The target was the 50S ribosomal protein L7Ae-like protein from Bacillota.

Target sequence: MFLECKERILVGEPDLKTKKKKVIGLKQTLRAIQQNKSCVVYLANDVDEHIIRRLKMACHGKDVKIVITQVGRKELGQICRIDVSAAVVALVQE

Starting nanobody, numbered sequentially along the chain: DVQLVESGGGLVQPGGSLRLSCAASESIARVLVMAWYRQGPGEQRELVAVIFRDGSAQYADSVKGRFTISRDNAKNMVYLLMSNLRPEDTAVYYCNRYGGGPWGQGTQVTVSS

Backbone model:
């Protein structure tokens, strides 16, 4: 049995202390997934459901982990050191 | 702020069952993830189960297979059906949205012979 993106959507803390490169926002994240560069996508706990649906579709057949975090988009943006809210943050390979 | 009222706890023998309820003062229909937490004596509050708006659920390993979380968005209720209870499940149980907010009083579950 093969599940879409091999995992269910998970909850968890954002692990943004890593040296891995980050992309911010849905458009950049979808591009990274298409290019097989993303391994983990973090979502704010107030993310819009249509964003989740688009990510599930993009992750079909790919080994990408989607994690809903315990923080809202304002705090997620702050963790990423940007002046604006972030609903989606992806970790990408170099 | 949403007020949360937990109920349904009590004293139960090992192997027994309880159904916890959580009533929210405001609609939970738009809340992406609702959760049950618990806090045992001298312990920090820990995540027990989550339920997504679409009805899918995830559980802590310690309760997987024994607990079932559910939500009724029309009634603004979240439930935790606990089966095959063990003394280690003794705790005050709280519901909230994942990521927290104001906490309710919780409901005490005590599993003892």
């Amino acid at each position: 049995m093969f599940l879409e993106c091999k995992e269910r959507i998970l909850v968890g803390e954002p692990d943004l202390k890593t040296k891995k490169k980050k992309v911010i926002g849905l458009k950049q994240t979808l591009r990274a997934i298409q290019q097989n560069k993303s391994c983990v996508v973090y979502l704010a706990n107030d993310v819009d459901e249509h964003i989740i649906r688009r990510l599930k579709m993009a992750c079909h057949g790919k080994d990408v982990k989607i994690v809903i975090t315990q923080v809202g988009r304002k705090e997620l943006g702050q963790i990423c050191r940007i002046d604006v809210s972030a609903a989606v943050v992806a970790l990408v390979q170099e | 702020d949403v007020q949360l009222v937990e109920s349904g706890g009590g004293l139960v023998q090992p192997g027994g069952s309880l159904r916890l309820s959580c009533a929210a003062s405001e609609s939970i229909a738009r809340v992406l993830v609702m959760a049950w937490y618990r806090q045992g004596p001298g312990e920090q509050r820990e995540l027990v189960a989550v339920i997504f708006r679409d009805g899918s659920a995830q559980y802590a390993d310690s309760v997987k297979g024994r607990f079932t979380i559910s939500r009724d968005n029309a009634k603004n209720m979240v439930y935790l059906l606990m089966s095959n209870l063990r003394p280690e499940d003794t705790a005050v149980y709280y519901c909230n949205r994942y990521g927290g907010g104001p906490w309710g009083q919780g409901t005490q579950v005590t599993v003892s012979s």

All structures and outcomes here were predicted by a model, not measured in an assay.

## Candidate 1: F52I and G99Y

Combining F52I in CDR2 with G99Y in CDR3 was expected to reduce affinity relative to the starting nanobody, the initial reference. Binder F52 had rested on the target's hydrophobic I9, V11 and I68, while G99 grazed target N45 and Q70. The model could not place the variant reliably, and the two effects could not be separated.

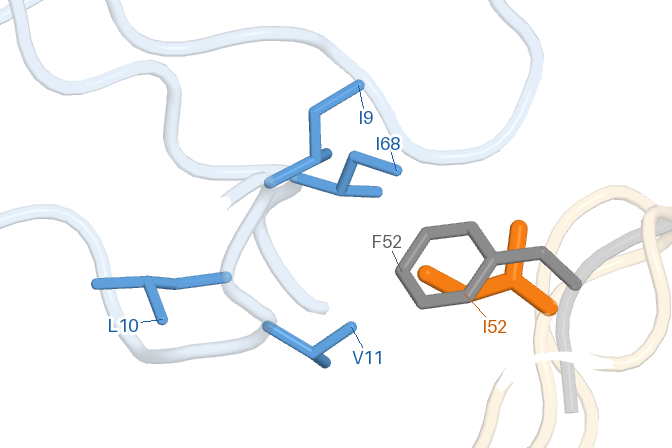
F52I beside target I9, V11 and I68, with the old side chain gray, the new one orange and target residues blue. The close-ups each come from a single predicted structure, whose polar contacts are dashed; the text follows the consensus of the predictions, so the two can differ.

## Candidate 2: R53H and Q58V

With R53H and Q58V in CDR2, the nanobody was less likely to bind, by the model. Binder R53 had formed a salt bridge with target E49, and Q58 had touched target L10 and hydrogen-bonded to the I9 backbone. No dependable pose emerged, but histidine is mostly uncharged and valine's side chain cannot hydrogen-bond, so both polar links may have suffered.

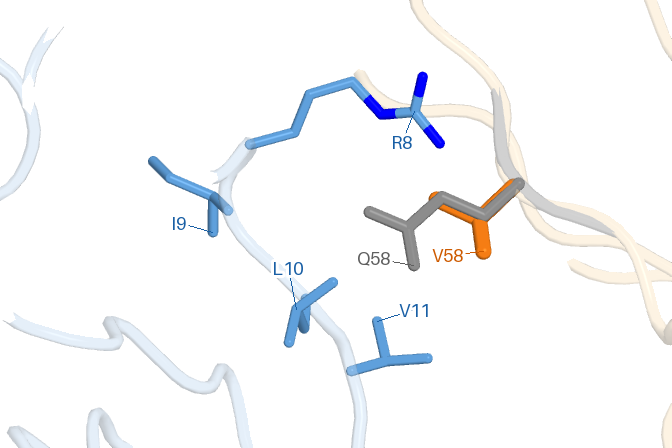
Q58V overlaid on the reference pose, near target I9, L10 and V11.

## Candidate 3: Y98H and G99D

The CDR3 pair Y98H and G99D was expected to reduce affinity sharply. Binder Y98 had lain against target V11, T69 and Q70, hydrogen-bonding to the G12 backbone and, through its own backbone, to N45. The variant's placement was uncertain. Histidine may have lacked tyrosine's reach, or aspartate may have fitted poorly where glycine sat.

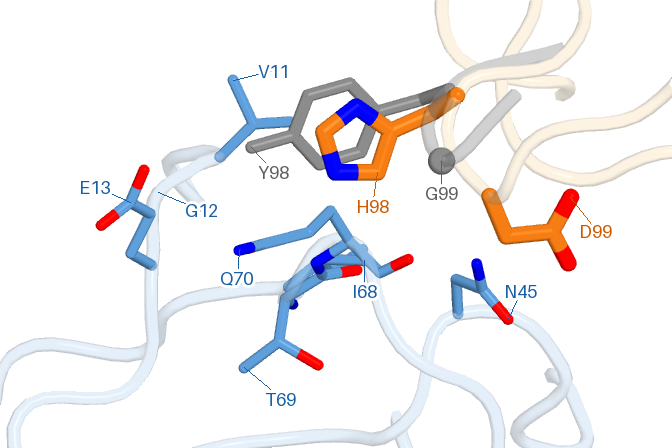
Y98H and G99D overlaid on the reference pose, near target V11, G12, N45 and Q70.

## Candidate 4: D54R and Y98V

D54R in CDR2, together with Y98V, lowered the predicted affinity. Binder D54 had paired with target K56, a charge that arginine could repel, and valine lacked the ring and hydroxyl of binder Y98. Without a trustworthy pose, both explanations remained tentative.

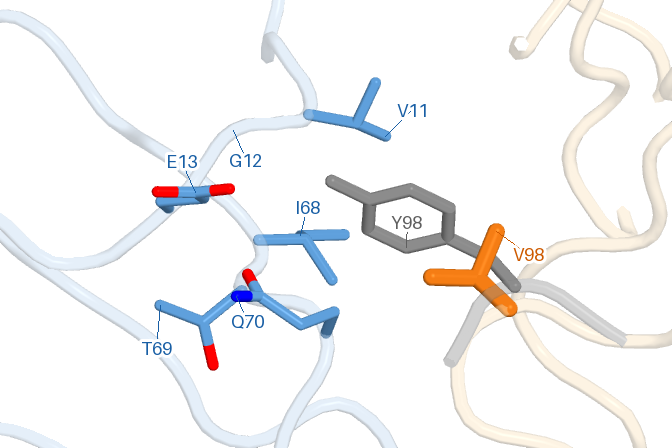
Y98V overlaid on the reference pose, near target V11, G12, T69 and Q70.

## Candidate 5: V33T

V33T alone, in CDR1, made binding much less likely, by the model. Binder V33 had nestled against target V11 and I68, and the variant found no convincing pose. Threonine has nearly valine's shape but swaps a methyl for a hydroxyl, suggesting that this patch tolerated polarity poorly.

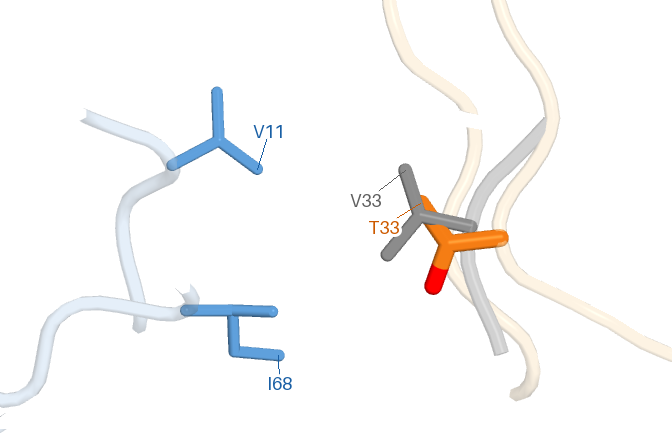
V33T overlaid on the reference pose, beside target V11 and I68.

## Candidate 6: F52M

F52M alone, in CDR2, was expected to enhance affinity, and this candidate became the reference. Methionine kept the contacts with target I9 and I68 but gave up V11. The contacts did not explain the gain, although a flexible hydrophobic chain may have fitted these strands more comfortably than a rigid ring.

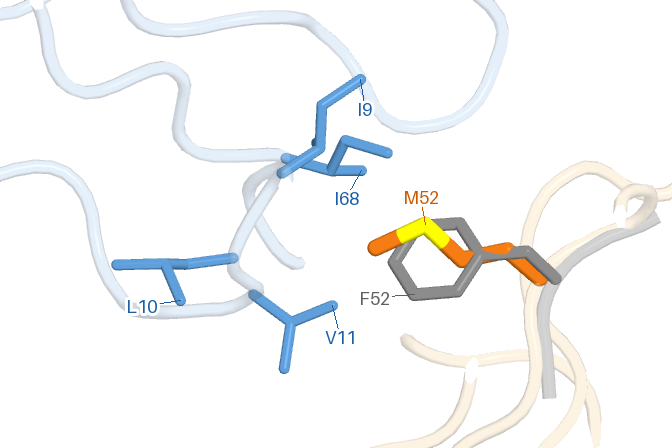
F52M beside target I9, V11 and I68.

## Candidate 7: G99T

By the model, G99T left the nanobody less likely to bind. Like glycine, threonine only brushed target N45 and Q70. Binder Y37 gained a hydrogen bond to target Q70, and Y98 gained packing with target I68 and a hydrogen bond to its backbone. The loss despite these additions hinted that the loop needed glycine's small size or backbone freedom.

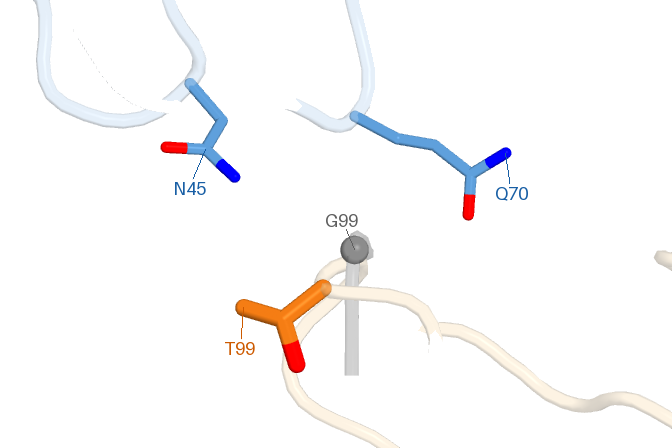
G99T beside target N45 and Q70.

## Candidate 8: R53S and D54W

R53S and D54W together made binding more likely, by the model, and both joined F52M in the reference. Serine replaced the salt bridge to target E49 with a hydrogen bond, while tryptophan traded the salt bridge to target K56 for packing against I9 and I52. Binder M52 shifted from target I9 to V11, and Q58 lost its bond to the I9 backbone. Burying more hydrophobic surface plausibly outweighed the lost charge pairs, though neither substitution was tested alone.

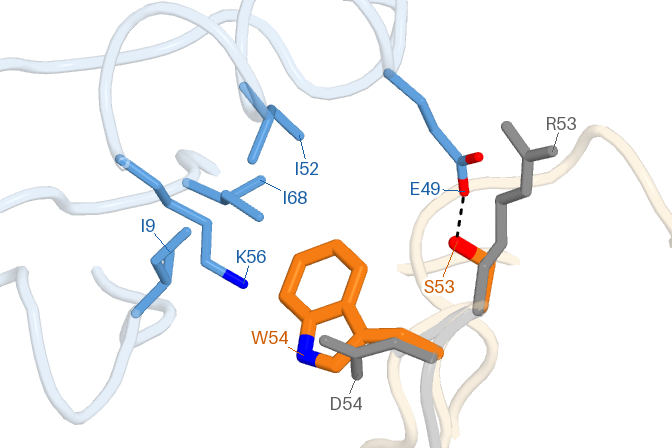
R53S and D54W among target I9, E49, I52 and K56.

## Candidate 9: L32M and G99T

A large drop in predicted affinity followed L32M in CDR1 combined with G99T. Methionine kept leucine's contacts with target I52 and I68 and added N45 and V47, but binder S53 lost its hydrogen bond to target E49. Binder T99 again made only glancing contact. Since G99T had already been unfavorable alone, methionine's share was unclear.

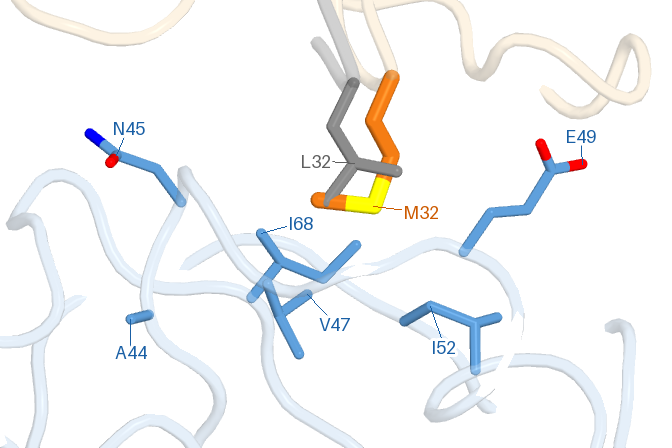
L32M among target N45, V47, I52 and I68.

## Candidate 10: L32I and Y98G

The candidate carrying L32I and Y98G was far less likely to bind, by the model. It could not be positioned with confidence. Isoleucine preserved the hydrophobic character of binder position 32, whereas glycine removed the entire side chain spanning target V11, T69 and Q70, making Y98G the likelier cause.

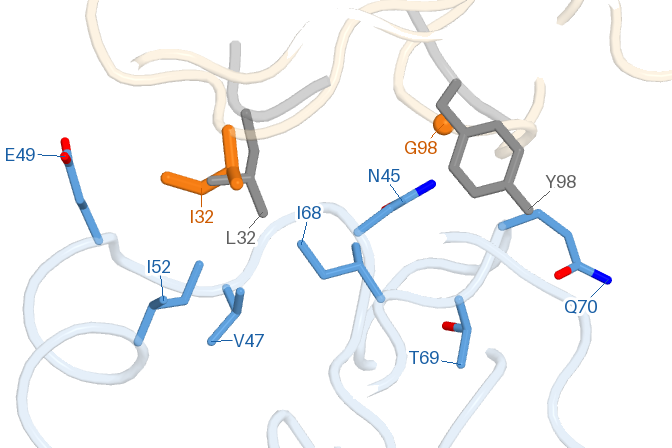
L32I and Y98G near target I52, I68, T69 and Q70.

## Candidate 11: S53T

S53T was expected to leave affinity essentially unchanged, so the reference kept serine. Threonine maintained the hydrogen bond to target E49, and binder M52 regained contact with target I9. The extra methyl apparently offered little.

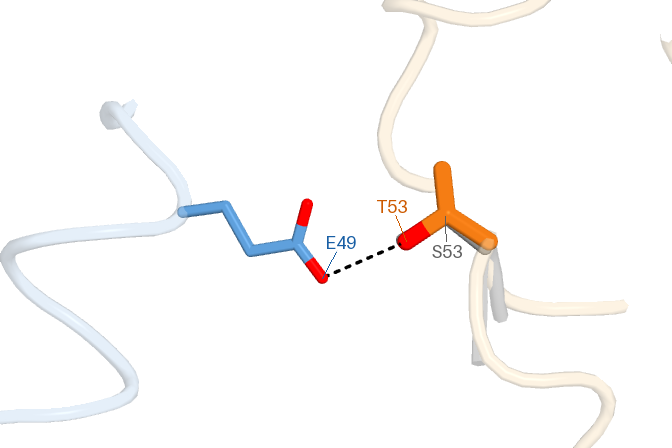
S53T beside target E49.

## Candidate 12: L32I and S53I

Pairing L32I with S53I was expected to enhance affinity, and both were carried into the reference. Binder I32 stayed against target I52 and exchanged I68 for E49. Binder I53 leaned on target E49 instead of hydrogen-bonding to it, while M52 lost target I68. Glutamate has nonpolar carbons behind its charged tip, which may have suited the two isoleucines. The gain belonged to the pair.

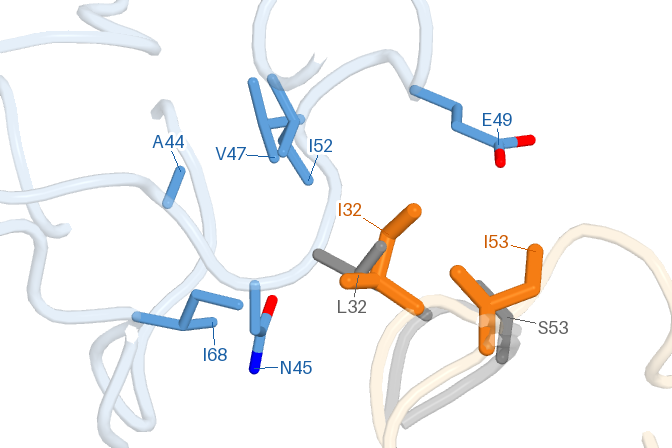
L32I and S53I near target E49, I52 and I68.

## Candidate 13: V50I and G99D

Binding became much less likely, by the model, with V50I in CDR2 and G99D. Binder residue 50 still met target V11, and residue 99 still skimmed target N45 and Q70. Binder M52 recovered target I68, and Q58 moved its hydrogen bond from the backbone of target V11 to that of I9. These modest shifts did not account for the loss, though it fitted a preference for glycine at binder position 99.

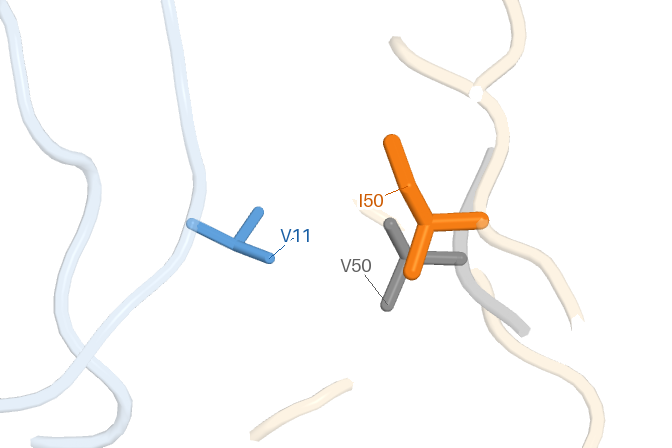
V50I beside target V11.

## Candidate 14: V33M and Y98H

V33M with Y98H was expected to reduce affinity greatly. No reliable complex was predicted. Both original residues had touched target V11, so a longer chain at binder position 33 and a shorter ring at 98 may have disturbed the same patch.

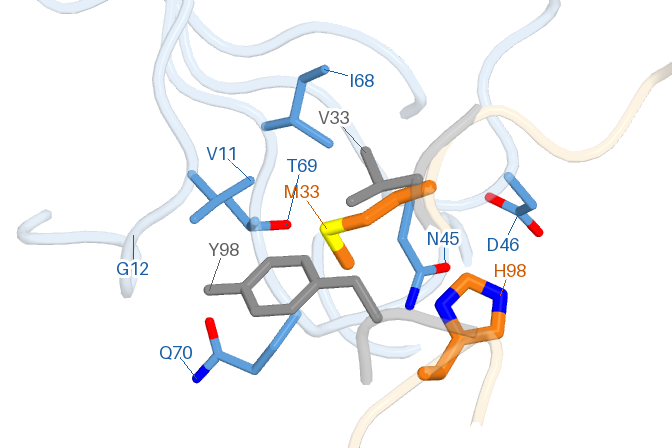
V33M and Y98H overlaid on the reference pose, near target V11, G12, I68 and Q70.

## Candidate 15: V33I and M52A

The model rated the nanobody with V33I and M52A far less likely to bind. Isoleucine retained valine's contacts with target V11 and I68. Binder M52 lay against target L10 and V11 in the reference, but alanine made no lasting contact. That lost packing was a plausible cause, although crowding by isoleucine could not be excluded.

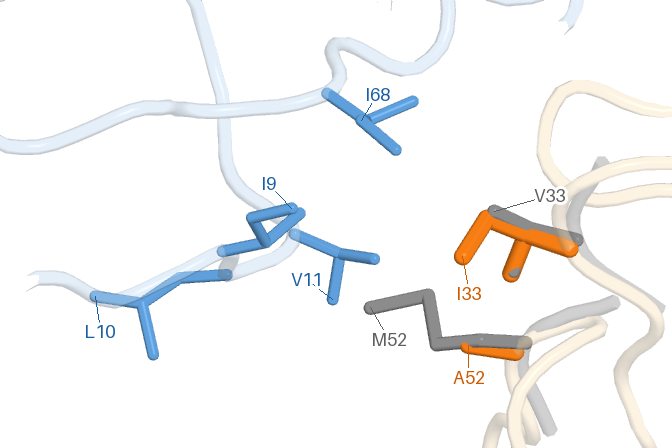
V33I and M52A near target L10, V11 and I68.

## Candidate 16: W54I and Y98V

With W54I and Y98V, predicted affinity fell steeply. Binder I54 kept target I52 but touched target R53 in place of I9, and binder Q58 regained its bond to the I9 backbone. Binder V98 held on to target V11, Q70 and the backbone-mediated bond to N45, but lost T69 and the G12 hydrogen bond. The smaller side chains probably could not cover what the aromatic ones had.

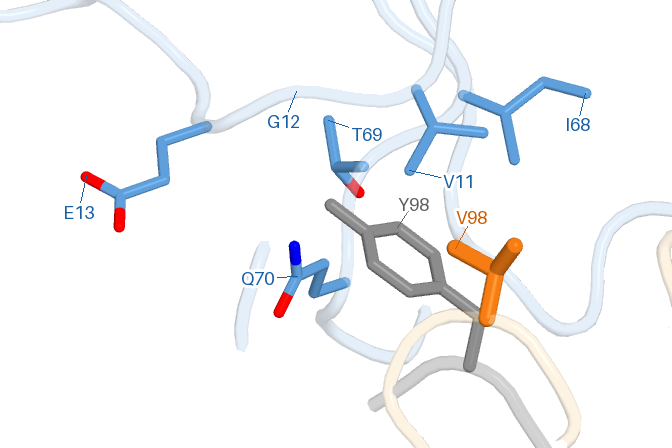
Y98V near target V11, G12, T69 and Q70.

## Candidate 17: I32V and R97Y

I32V, combined with R97Y in CDR3, was expected to reduce affinity. The shorter valine reached target I52 but no longer E49. Neither residue at binder position 97 touched the target consistently, so the cost may have come from lost packing at 32 or an indirect effect on CDR3.

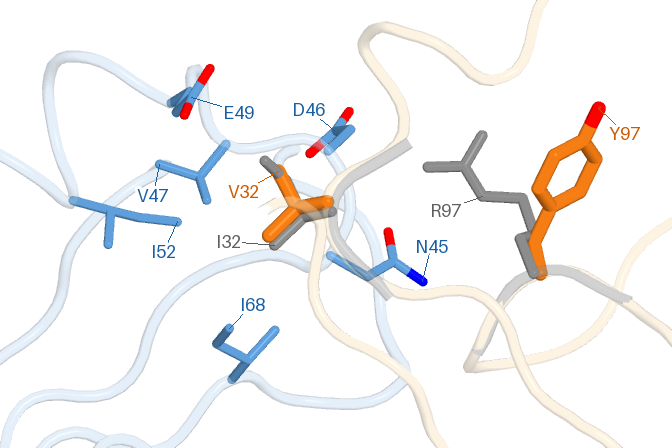
I32V and R97Y with target N45, E49 and I52.

## Candidate 18: W54D and Y98L

W54D and Y98L made binding far less likely, by the model. The nanobody adopted a different pose. Aspartate restored the salt bridge with target K56 but lost the packing on I9 and I52, while binder L98 left tyrosine's site for target V47 and I52. The charge pair apparently could not compensate for losing both aromatic residues.

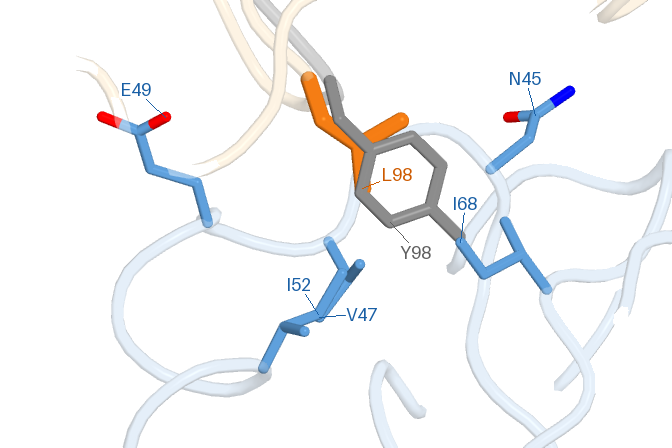
Y98L near target V47 and I52, with the reference binder overlaid on the new pose.

## What the predictions favored

The best design was candidate 12, carrying L32I, F52M, R53I and D54W relative to the start. It had a confidently modelled interface and was predicted to be far more likely to bind than the starting nanobody.

Final sequence: DVQLVESGGGLVQPGGSLRLSCAASESIARVIVMAWYRQGPGEQRELVAVIMIWGSAQYADSVKGRFTISRDNAKNMVYLLMSNLRPEDTAVYYCNRYGGGPWGQGTQVTVSS

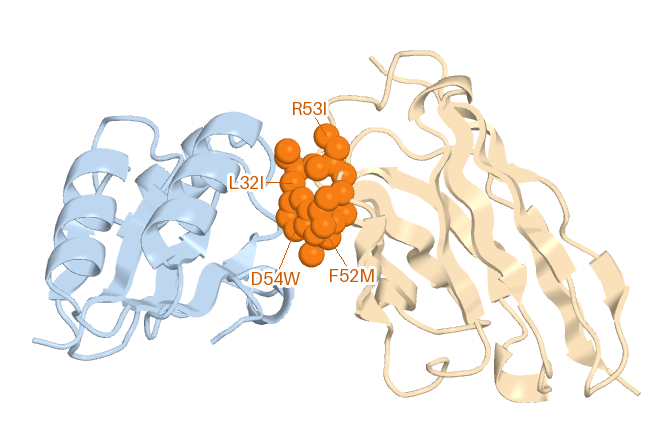
The final complex, with the target pale blue, the binder pale orange and side chains that differ from the start as orange spheres.

The predictions favored hydrophobic cover over the target's strand residues I9, L10, V11 and I68, extending to E49 and I52 on the helix. Binder V33, V50 and a flexible M52 covered the strands, I32 and I53 met the helix, and a bulky W54 bridged the two. Neither original salt bridge was needed. The predicted hydrogen bonds came from binder Q58, to the target V11 backbone, and from Y98, which combined broad packing with bonds to target G12 and N45.

The model disfavored a polar threonine at binder position 33, and candidates that shortened I32, M52 or W54 fared worse, though each carried a second substitution. Every candidate replacing Y98 or G99 also lost ground, with only G99T tested alone. Overall, the predictions favored keeping the binder's V33, Y98 and G99 while refining the nonpolar fit at positions 32 and 52 to 54.